# Shaping a minibinder for enoyl-CoA hydratase

This site on enoyl-CoA hydratase poses a problem of mixed chemistry. Aromatic rings, prolines and isoleucines lie among charged and polar groups, many of them on loops. A binder has to cover the oily parts without stripping water from polar groups for which it offers no partner.

Target sequence: MTSLAELQSKVGETLGTSEWIEIGQDRINTFADVTEDHQFIHLDAEAAAKTPFGGTIAHGFLTLSLMSKMSEDAMPVLDGIAMAVNYGSDKVRFIHPVPSGSRIRGHFKLLNVDVKNPKQILIKAEGTVEIENIEKPAMIVEMLTMQFLK

Starting minibinder, 94 residues: GPRESLEQVKELLEYLVYNRDFDEIDDEFIRKVAEWAIDMMEEVREYARKNGGNPDTEKKVEQVLKLLERMKDNPEDYEELAQKMIELLEELLQ

The predicted pose of the binder on its target:
């Protein structure tokens, strides 16, 4: 937990890094079912191995859907928090495919703290999603989270 | 089978068109996709020739192969070329 003043003093800084999350084929298969996106590149290991991807890859939106979890792991929470909501995003860039079986984690840089009123703080953070052993990130997202204070 | 191959080529071309903003979709990647797709389509052509293929089907398969060679040689034009091929593949899959 942190004070508003302390958080405001850290604009421009990386505040934290999430734990690793494994993106296994079972997770990809489940995501395909719930999103109705069954393209072969996500599901067919034999066919995917023959493509330039060299194997199945996660849906880009699967990685995006995990941003809330990674952000929760990595970002501080304001003192007196009552609740937080995903307010939206300003930017999403998909950069490198996430191979099945990879681990990912998010690095979060504080971009802005906008005090709407004493009890409503809009936080903008840049999440960079690292893929273990791959130099380029999976994605970069500018996330908007509204924290409501007691 | 040949229908599955047509579907897979169409699906990966659609991936390229819908995800063209990825930094990892560069000229080298496009060339590799074209090479993979050429191999897939050559198998379709061989199957069609061996199984008394419809001349209209064989013509469309040849058109896709020519467009794939153009994409391999001109990866900067991949979006326009992929869109044309997707239309032909949809007709082949009807």
């Amino acid at each position: 937990m942190t004070s508003l003043a302390e958080l405001q003093s850290k604009v421009g800084e990386t505040l934290g890094t999430s734990e690793w999350i494994e993106i296994g084929q079972d997770r990809i298969n489940t995501f395909a079912d719930v999103t109705e996106d069954h393209q072969f590149i996500h599901l067919d290991a034999e066919a995917a191995a023959k493509t330039p991807f060299g194997g199945t890859i996660a849906h880009g939106f699967l990685t995006l859907s995990l941003m809330s979890k990674m952000s929760e792991d990595a970002m501080p929470v304001l003192d007196g928090i009552a609740m937080a909501v995903n307010y939206g995003s300003d930017k999403v860039r998909f950069i490198h495919p996430v191979p099945s079986g990879s681990r990912i984690r998010g690095h979060f840089k504080l971009l802005n703290v906008d005090v709407k009123n004493p009890k409503q703080i809009l936080i903008k953070a840049e999440g960079t999603v690292e893929i273990e052993n791959i130099e380029k990130p999976a994605m970069i997202v500018e996330m908007l989270t509204m924290q409501f204070l007691k | 089978g040949p229908r599955e191959s047509l579907e897979q080529v169409k699906e990966l071309l659609e991936y390229l068109v819908y995800n063209r903003d990825f930094d990892e979709i560069d000229d080298e990647f496009i060339r590799k996709v074209a090479e993979w797709a050429i191999d897939m389509m050559e198998e379709v052509r061989e199957y069609a020739r061996k199984n008394g293929g419809n001349p209209d089907t064989e013509k469309k398969v040849e058109q896709v192969l020519k467009l794939l060679e153009r994409m391999k040689d001109n990866p900067e034009d991949y979006e326009e070329l992929a869109q044309k091929m997707i239309e032909l593949l949809e007709e082949l899959l009807q």

The binder meets the site with its first two helices and the loop between them. Each round makes mutations in the baseline, the best design so far. All structures and outcomes here are computed rather than measured, so they may be mistaken.

## Round 1

Changing aspartate 23 to glutamine, phenylalanine 29 to leucine and lysine 32 to tryptophan makes predicted binding far weaker. In the baseline, the binder's loop residue Asp23 rests on target Ile95. From helix 2, Phe29 covers target Pro52 and Phe53, and Lys32 touches the same proline. The variant cannot be placed reliably, so the cause is unclear.

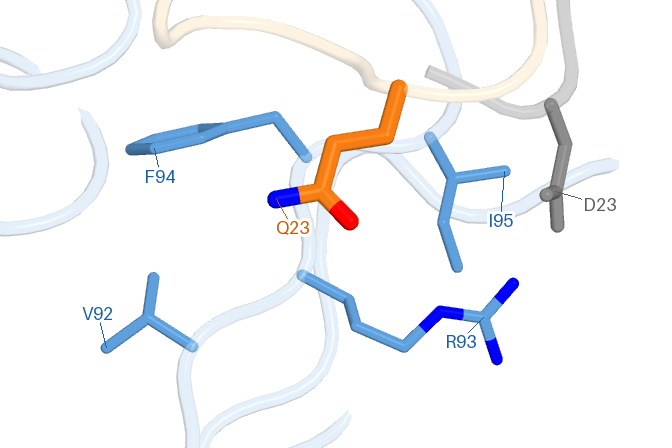
Aspartate 23 to glutamine, overlaid on the baseline pose near target Arg93, Phe94 and Ile95, with the old side chain gray, the new one orange and target residues blue. In every panel, a dashed line is a polar contact in that particular model; the text goes by what most predictions agree on, which may be fewer bonds.

## Round 2

With glutamate 11 to tryptophan and leucine 12 to alanine, both in helix 1, the design is predicted to bind worse. Trp11 reaches further, to target Ile41 and Phe53, but gives up glutamate's hydrogen bond to the backbone of target Phe40. Ala12 loses leucine's contact with target Thr51 and Phe53. The added aromatic surface apparently does not repay these losses.

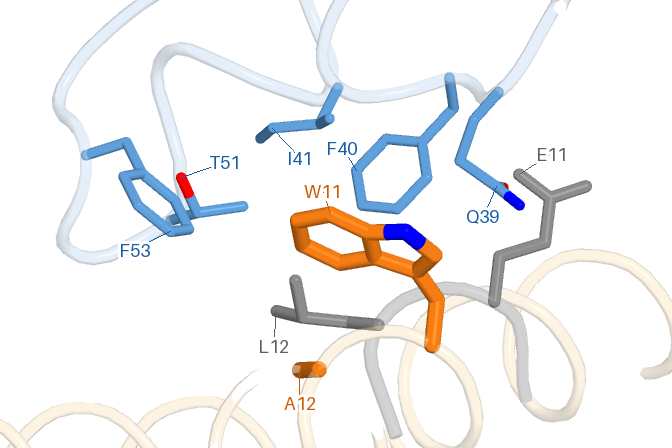
Glutamate 11 to tryptophan and leucine 12 to alanine, with target Gln39, Phe40, Ile41, Thr51 and Phe53.

## Round 3

Glutamate 11 to methionine, paired with phenylalanine 29 to tyrosine, comes out far behind in the prediction. No dependable complex emerges. Methionine cannot reproduce the carboxylate's hydrogen bond, and tyrosine would bring a hydroxyl toward nonpolar target Pro52 and Phe53, so either could contribute.

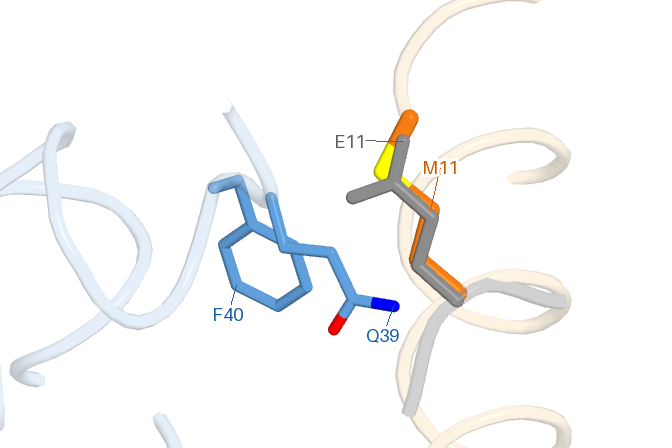
Glutamate 11 to methionine, beside target Gln39 and Phe40.

## Round 4

Mutating glutamate 4 to asparagine and phenylalanine 22 to tyrosine leaves predicted binding about level. Asn4 removes a negative charge from helix 1 near target Asp44 but finds no lasting partner. In the loop, Tyr22 lies against target Phe94 as phenylalanine does. Neither mutation is kept.

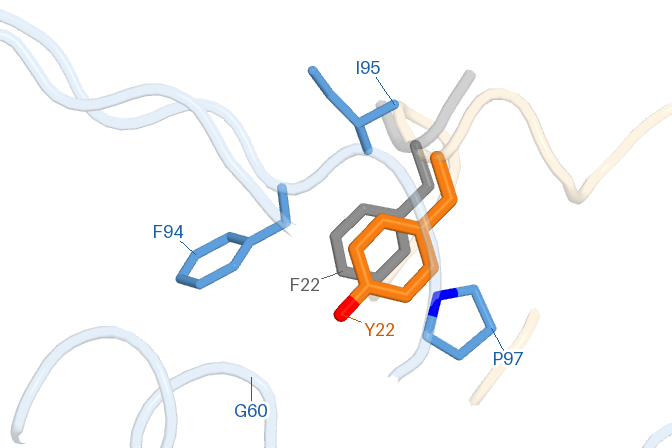
Phenylalanine 22 to tyrosine, near target Phe94, Ile95 and Pro97.

## Round 5

Glutamate 14 to aspartate and valine 33 to proline give much weaker predicted binding. Glu14 only grazes target Gln39, while Val33 sits against target Pro52. The variant's position is uncertain, but proline lacks a backbone amide hydrogen and may distort helix 2.

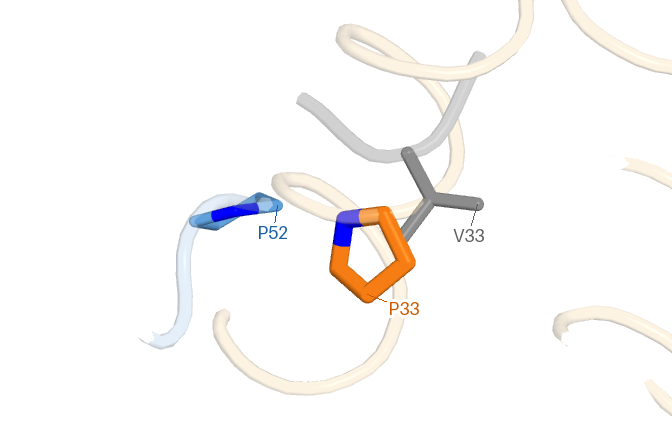
Valine 33 to proline, beside target Pro52.

## Round 6

A variant carrying aspartate 21 to tyrosine and lysine 32 to phenylalanine is predicted to bind far worse. Asp21, in the loop, has no stable partner on the target, and Lys32 leans on target Pro52. Without a trustworthy model of the new complex, the contacts do not explain the drop.

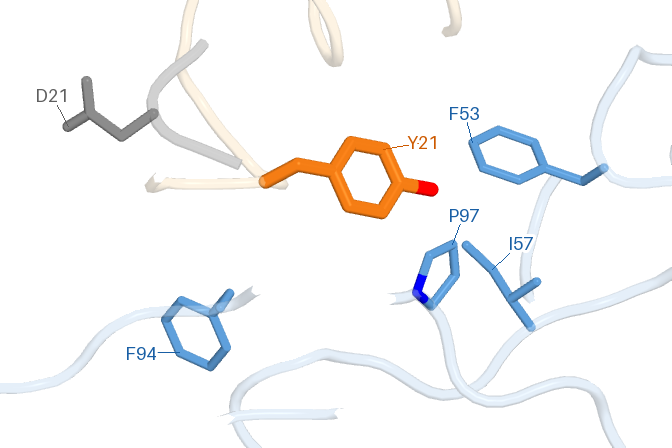
Aspartate 21 to tyrosine, overlaid on the baseline pose with target Phe53, Ile57, Phe94 and Pro97.

## Round 7

After glutamate 11 to histidine and phenylalanine 29 to glutamine, the design comes out behind in the prediction. Its placement is unresolved. Histidine may fail to replace the hydrogen bond to target Phe40, and polar glutamine is probably a poor substitute for a ring against target Pro52 and Phe53.

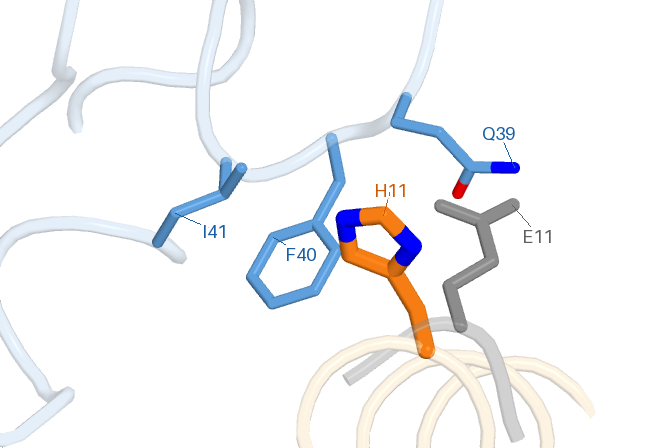
Glutamate 11 to histidine, near target Gln39, Phe40 and Ile41.

## Round 8

Phenylalanine 22 to leucine and tryptophan 36 to leucine weaken predicted binding. Leu22 still meets target Phe94 and adds Ile95. On helix 2, Trp36 spans target Phe40, Lys50, Thr51 and Pro52, whereas Leu36 reaches only Lys50 and Thr51. Binder Leu12 also shifts from target Thr51 and Phe53 to Phe40. Losing the broad indole ring is a plausible cost, though it is not tested alone.

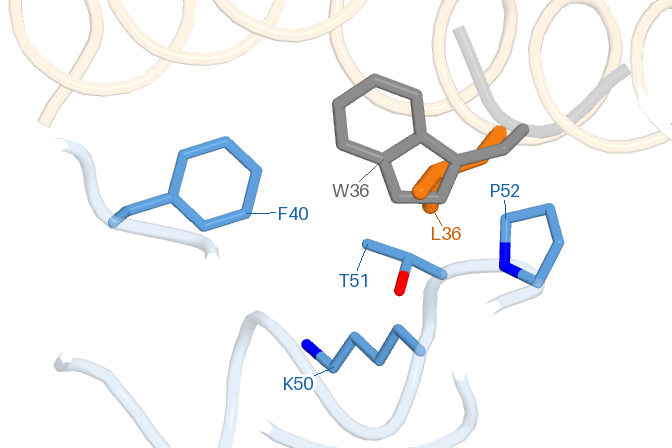
Tryptophan 36 to leucine, with target Phe40, Lys50, Thr51 and Pro52.

## Round 9

Combining leucine 12 to tryptophan with glutamate 24 to lysine puts the design far behind in the prediction. No convincing arrangement is found. Tryptophan may crowd the space where Leu12 meets target Thr51 and Phe53, and the effect of reversing the loop's charge beside target Pro97 cannot be separated from that.

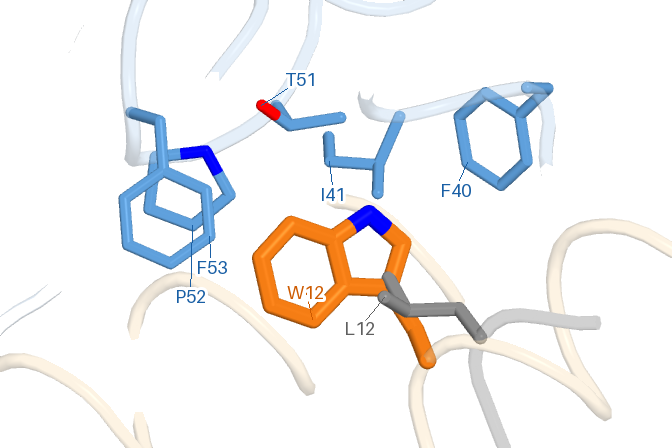
Leucine 12 to tryptophan, among target Phe40, Ile41, Thr51, Pro52 and Phe53.

## Round 10

The mutations are glutamine 8 to methionine, phenylalanine 29 to isoleucine and tryptophan 36 to glutamine, and predicted binding is far weaker. Gln8, on helix 1, normally touches target Phe40, while Phe29 and Trp36 both cover target Pro52. The new contacts cannot be read with confidence, but removing both rings probably takes away much of helix 2's nonpolar contact.

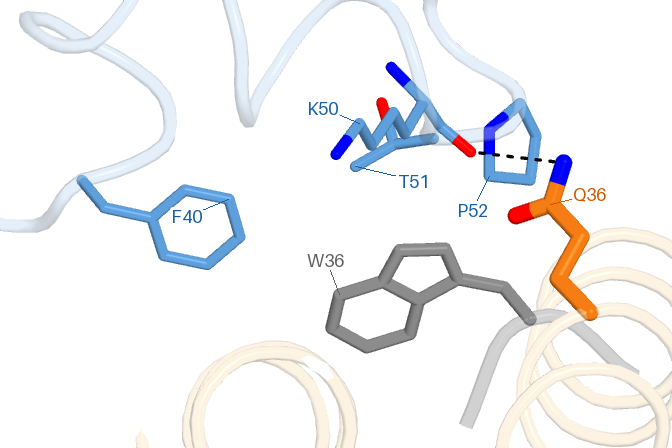
Tryptophan 36 to glutamine, with target Phe40, Lys50, Thr51 and Pro52.

## Round 11

With glutamine 8 to asparagine, glutamate 24 to phenylalanine and methionine 40 to glutamate, the design comes out ahead in the prediction. Asn8 stays on target Phe40, and the binder's Glu40, in helix 2, merely brushes target Lys50.

The clearest change is in the loop. Glu24 touches only target Pro97, but Phe24 also reaches Phe53, and its main chain forms a hydrogen bond with that of target Ile95. A ring suits these nonpolar neighbours and may account for the gain, although the round does not isolate it. All three mutations enter the baseline.

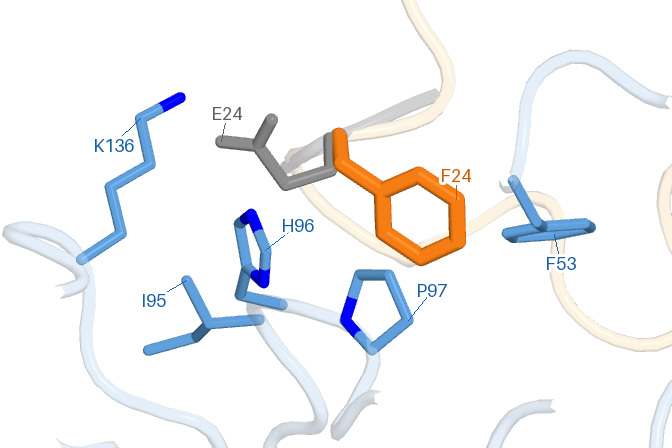
Glutamate 24 to phenylalanine, with target Phe53, Ile95, His96 and Pro97.

## Round 12

Glutamate 4 to phenylalanine plus lysine 32 to phenylalanine is predicted to bind worse. Phe4 removes the like charge near target Asp44 but settles on nothing, and Phe32 meets only target Pro52, as lysine does. Both rings may be left largely exposed to water.

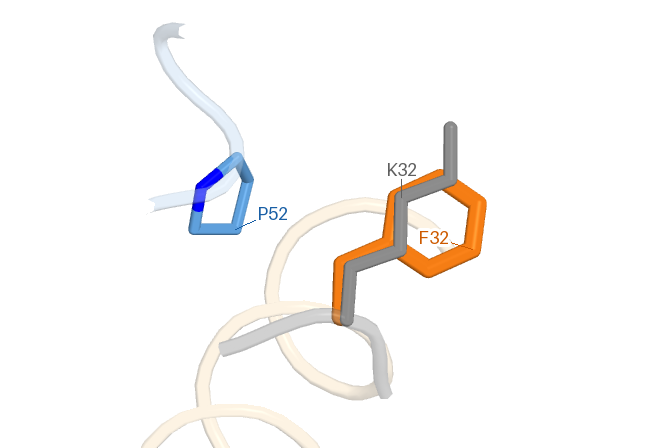
Lysine 32 to phenylalanine, beside target Pro52.

## Round 13

Changing glutamate 11 to lysine and phenylalanine 24 to isoleucine makes predicted binding much weaker. Lys11 remains against target Gln39 and Phe40 but lacks the hydrogen bond to the Phe40 backbone. Ile24 keeps target Pro97 while losing Phe53 and the main-chain bond to Ile95. Being hydrophobic may not be enough here without a ring's reach.

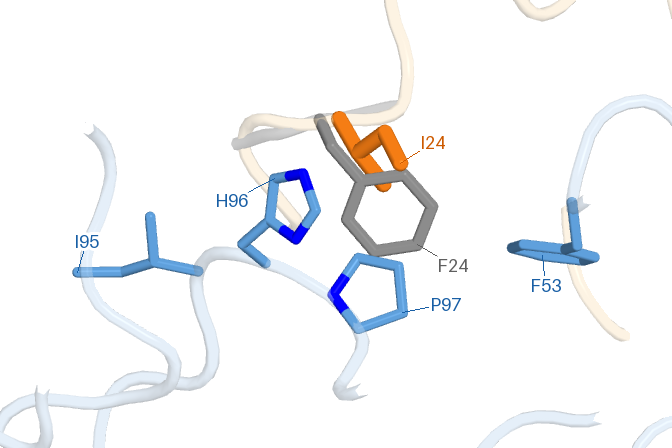
Phenylalanine 24 to isoleucine, with target Phe53, Ile95, His96 and Pro97.

## Round 14

Tyrosine 18 to arginine and lysine 32 to alanine make predicted binding stronger. Neither residue at position 18, in helix 1, holds a steady target contact in this comparison. Ala32 still touches target Pro52, suggesting that a methyl group suffices, and binder Glu11 gains a backbone hydrogen bond to target Gln39. The contacts explain the gain only partly. Both mutations are carried forward.

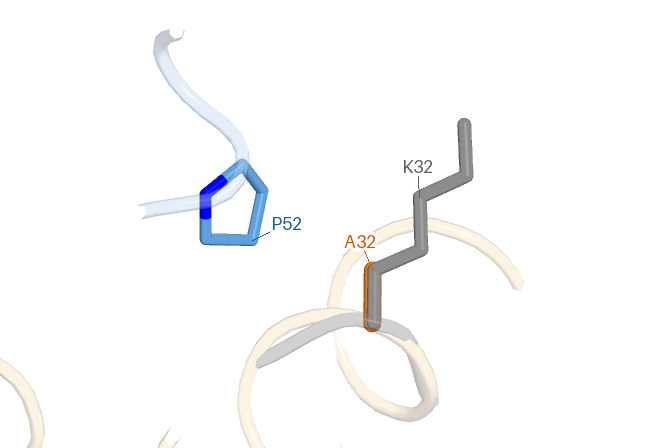
Lysine 32 to alanine, beside target Pro52.

## Round 15

The pairing of phenylalanine 22 to tryptophan and phenylalanine 24 to arginine falls behind in the prediction. Trp22 stays on target Phe94 and adds no new partner. Arg24 retains target Pro97 but loses Phe53 and the backbone bond to Ile95. The baseline's main-chain bond between binder Asp23 and target Phe94 also goes, suggesting a less well seated loop.

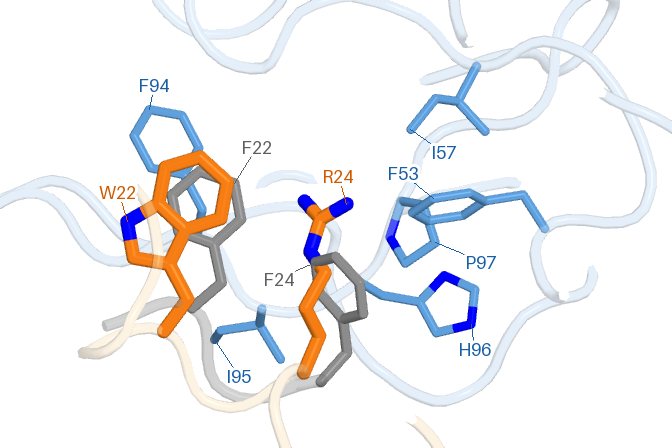
Phenylalanine 24 to arginine and phenylalanine 22 to tryptophan, near target Phe53, Phe94, Ile95 and Pro97.

## Round 16

With asparagine 8 to methionine, leucine 12 to valine and phenylalanine 24 to glutamine, the design is predicted to bind far worse. Met8 and Val12 both touch target Phe40, but the shorter valine misses Thr51. Gln24 keeps target Pro97 and the Ile95 backbone bond, yet loses Phe53. Next door, binder Asp23 loses its salt bridge to target Arg93 and its backbone bond to Phe94, so the disturbance seems to spread.

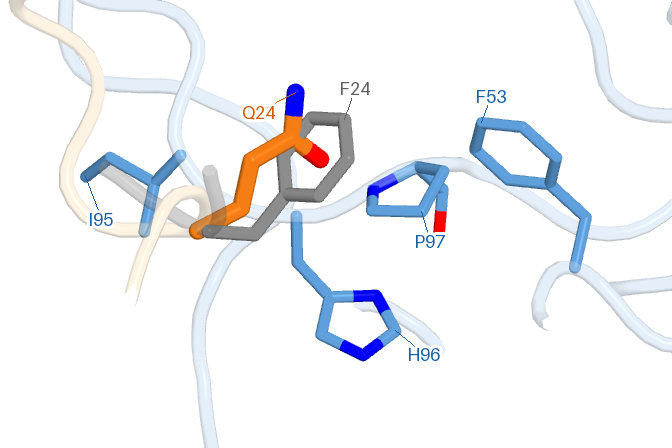
Phenylalanine 24 to glutamine, with target Phe53, Ile95, His96 and Pro97.

## Round 17

Glutamate 4 to lysine, together with aspartate 23 to glutamate, is predicted to bind better. Lys4 turns a likely repulsion from target Asp44 into a salt bridge. The variants that merely remove this charge, in rounds 4 and 12, show no gain, which hints that the attraction matters. Glu23 preserves the links to target Arg93, Phe94 and Ile95, and binder Phe24 now also meets target His96. Either mutation could be responsible, and both join the baseline.

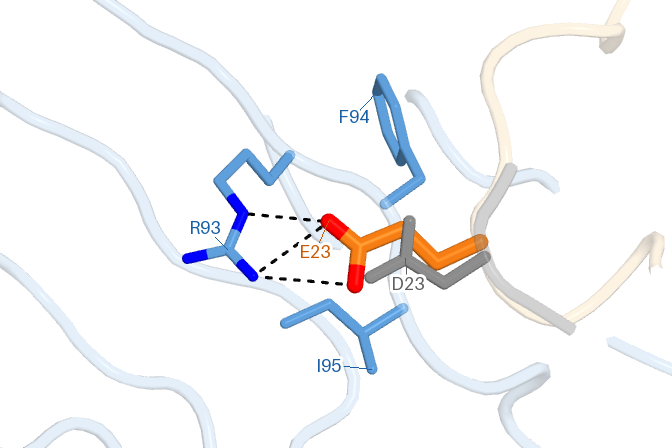
Aspartate 23 to glutamate, with target Arg93, Phe94 and Ile95.

## Round 18

Glutamate 23 to valine and phenylalanine 24 to alanine leave the design far behind in the prediction. Val23 touches target Ile95 but loses the Arg93 salt bridge and the Phe94 backbone bond. Ala24 keeps its main-chain bond to target Ile95 and none of the ring's packing. A baseline salt bridge from binder Arg18 to target Asp37 also disappears. New contacts from binder Tyr15 and Phe22 evidently do not compensate.

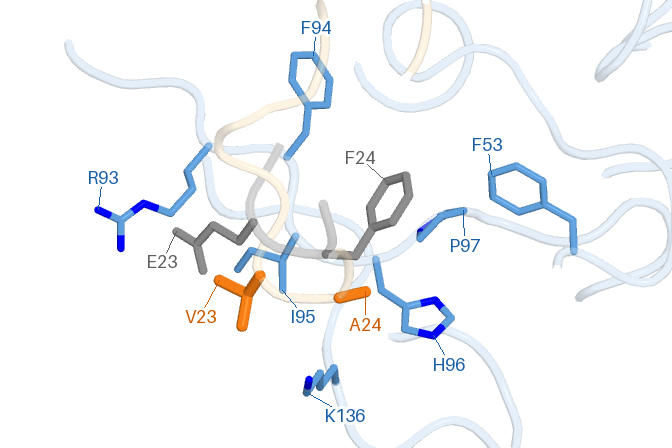
Phenylalanine 24 to alanine and glutamate 23 to valine, near target Phe53, Arg93, Phe94, Ile95 and Pro97.

## What this target wants

The best design is the one from round 17, with far stronger predicted binding than the start. It carries Lys4, Asn8, Arg18, Glu23, Phe24, Ala32 and Glu40.

Final sequence: GPRKSLENVKELLEYLVRNRDFEFIDDEFIRAVAEWAIDEMEEVREYARKNGGNPDTEKKVEQVLKLLERMKDNPEDYEELAQKMIELLEELLQ

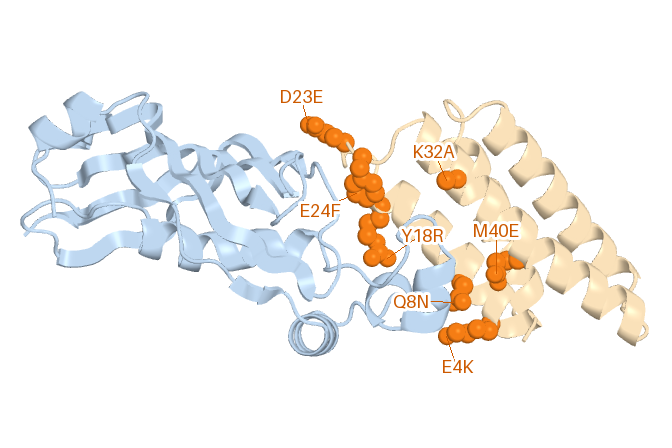
The final complex, with the target pale blue, the binder pale orange and side chains that differ from the start as orange spheres.

The predictions favor nonpolar cover over target Phe40, Pro52, Phe53 and Pro97. The binder supplies it with Leu12 and Tyr15 on helix 1, Phe24 in the loop, and Phe29, Val33 and Trp36 on helix 2, while Phe22 covers target Phe94. Alanine is enough at binder position 32.

Around that patch, they favor matched polar groups. Binder Lys4 pairs with target Asp44, binder Arg18 with target Asp37, and an acid at binder position 23 with target Arg93. Binder Glu11 bonds to the target's Phe40 backbone, and the loop's main chain pairs with target Phe94 and Ile95.

The predictions disfavor designs that replace binder Glu11 or Leu12, give up the rings at positions 24, 29 or 36, put a bulky aromatic at 32, or place proline in helix 2. Because every round combines mutations, each of these preferences remains an inference.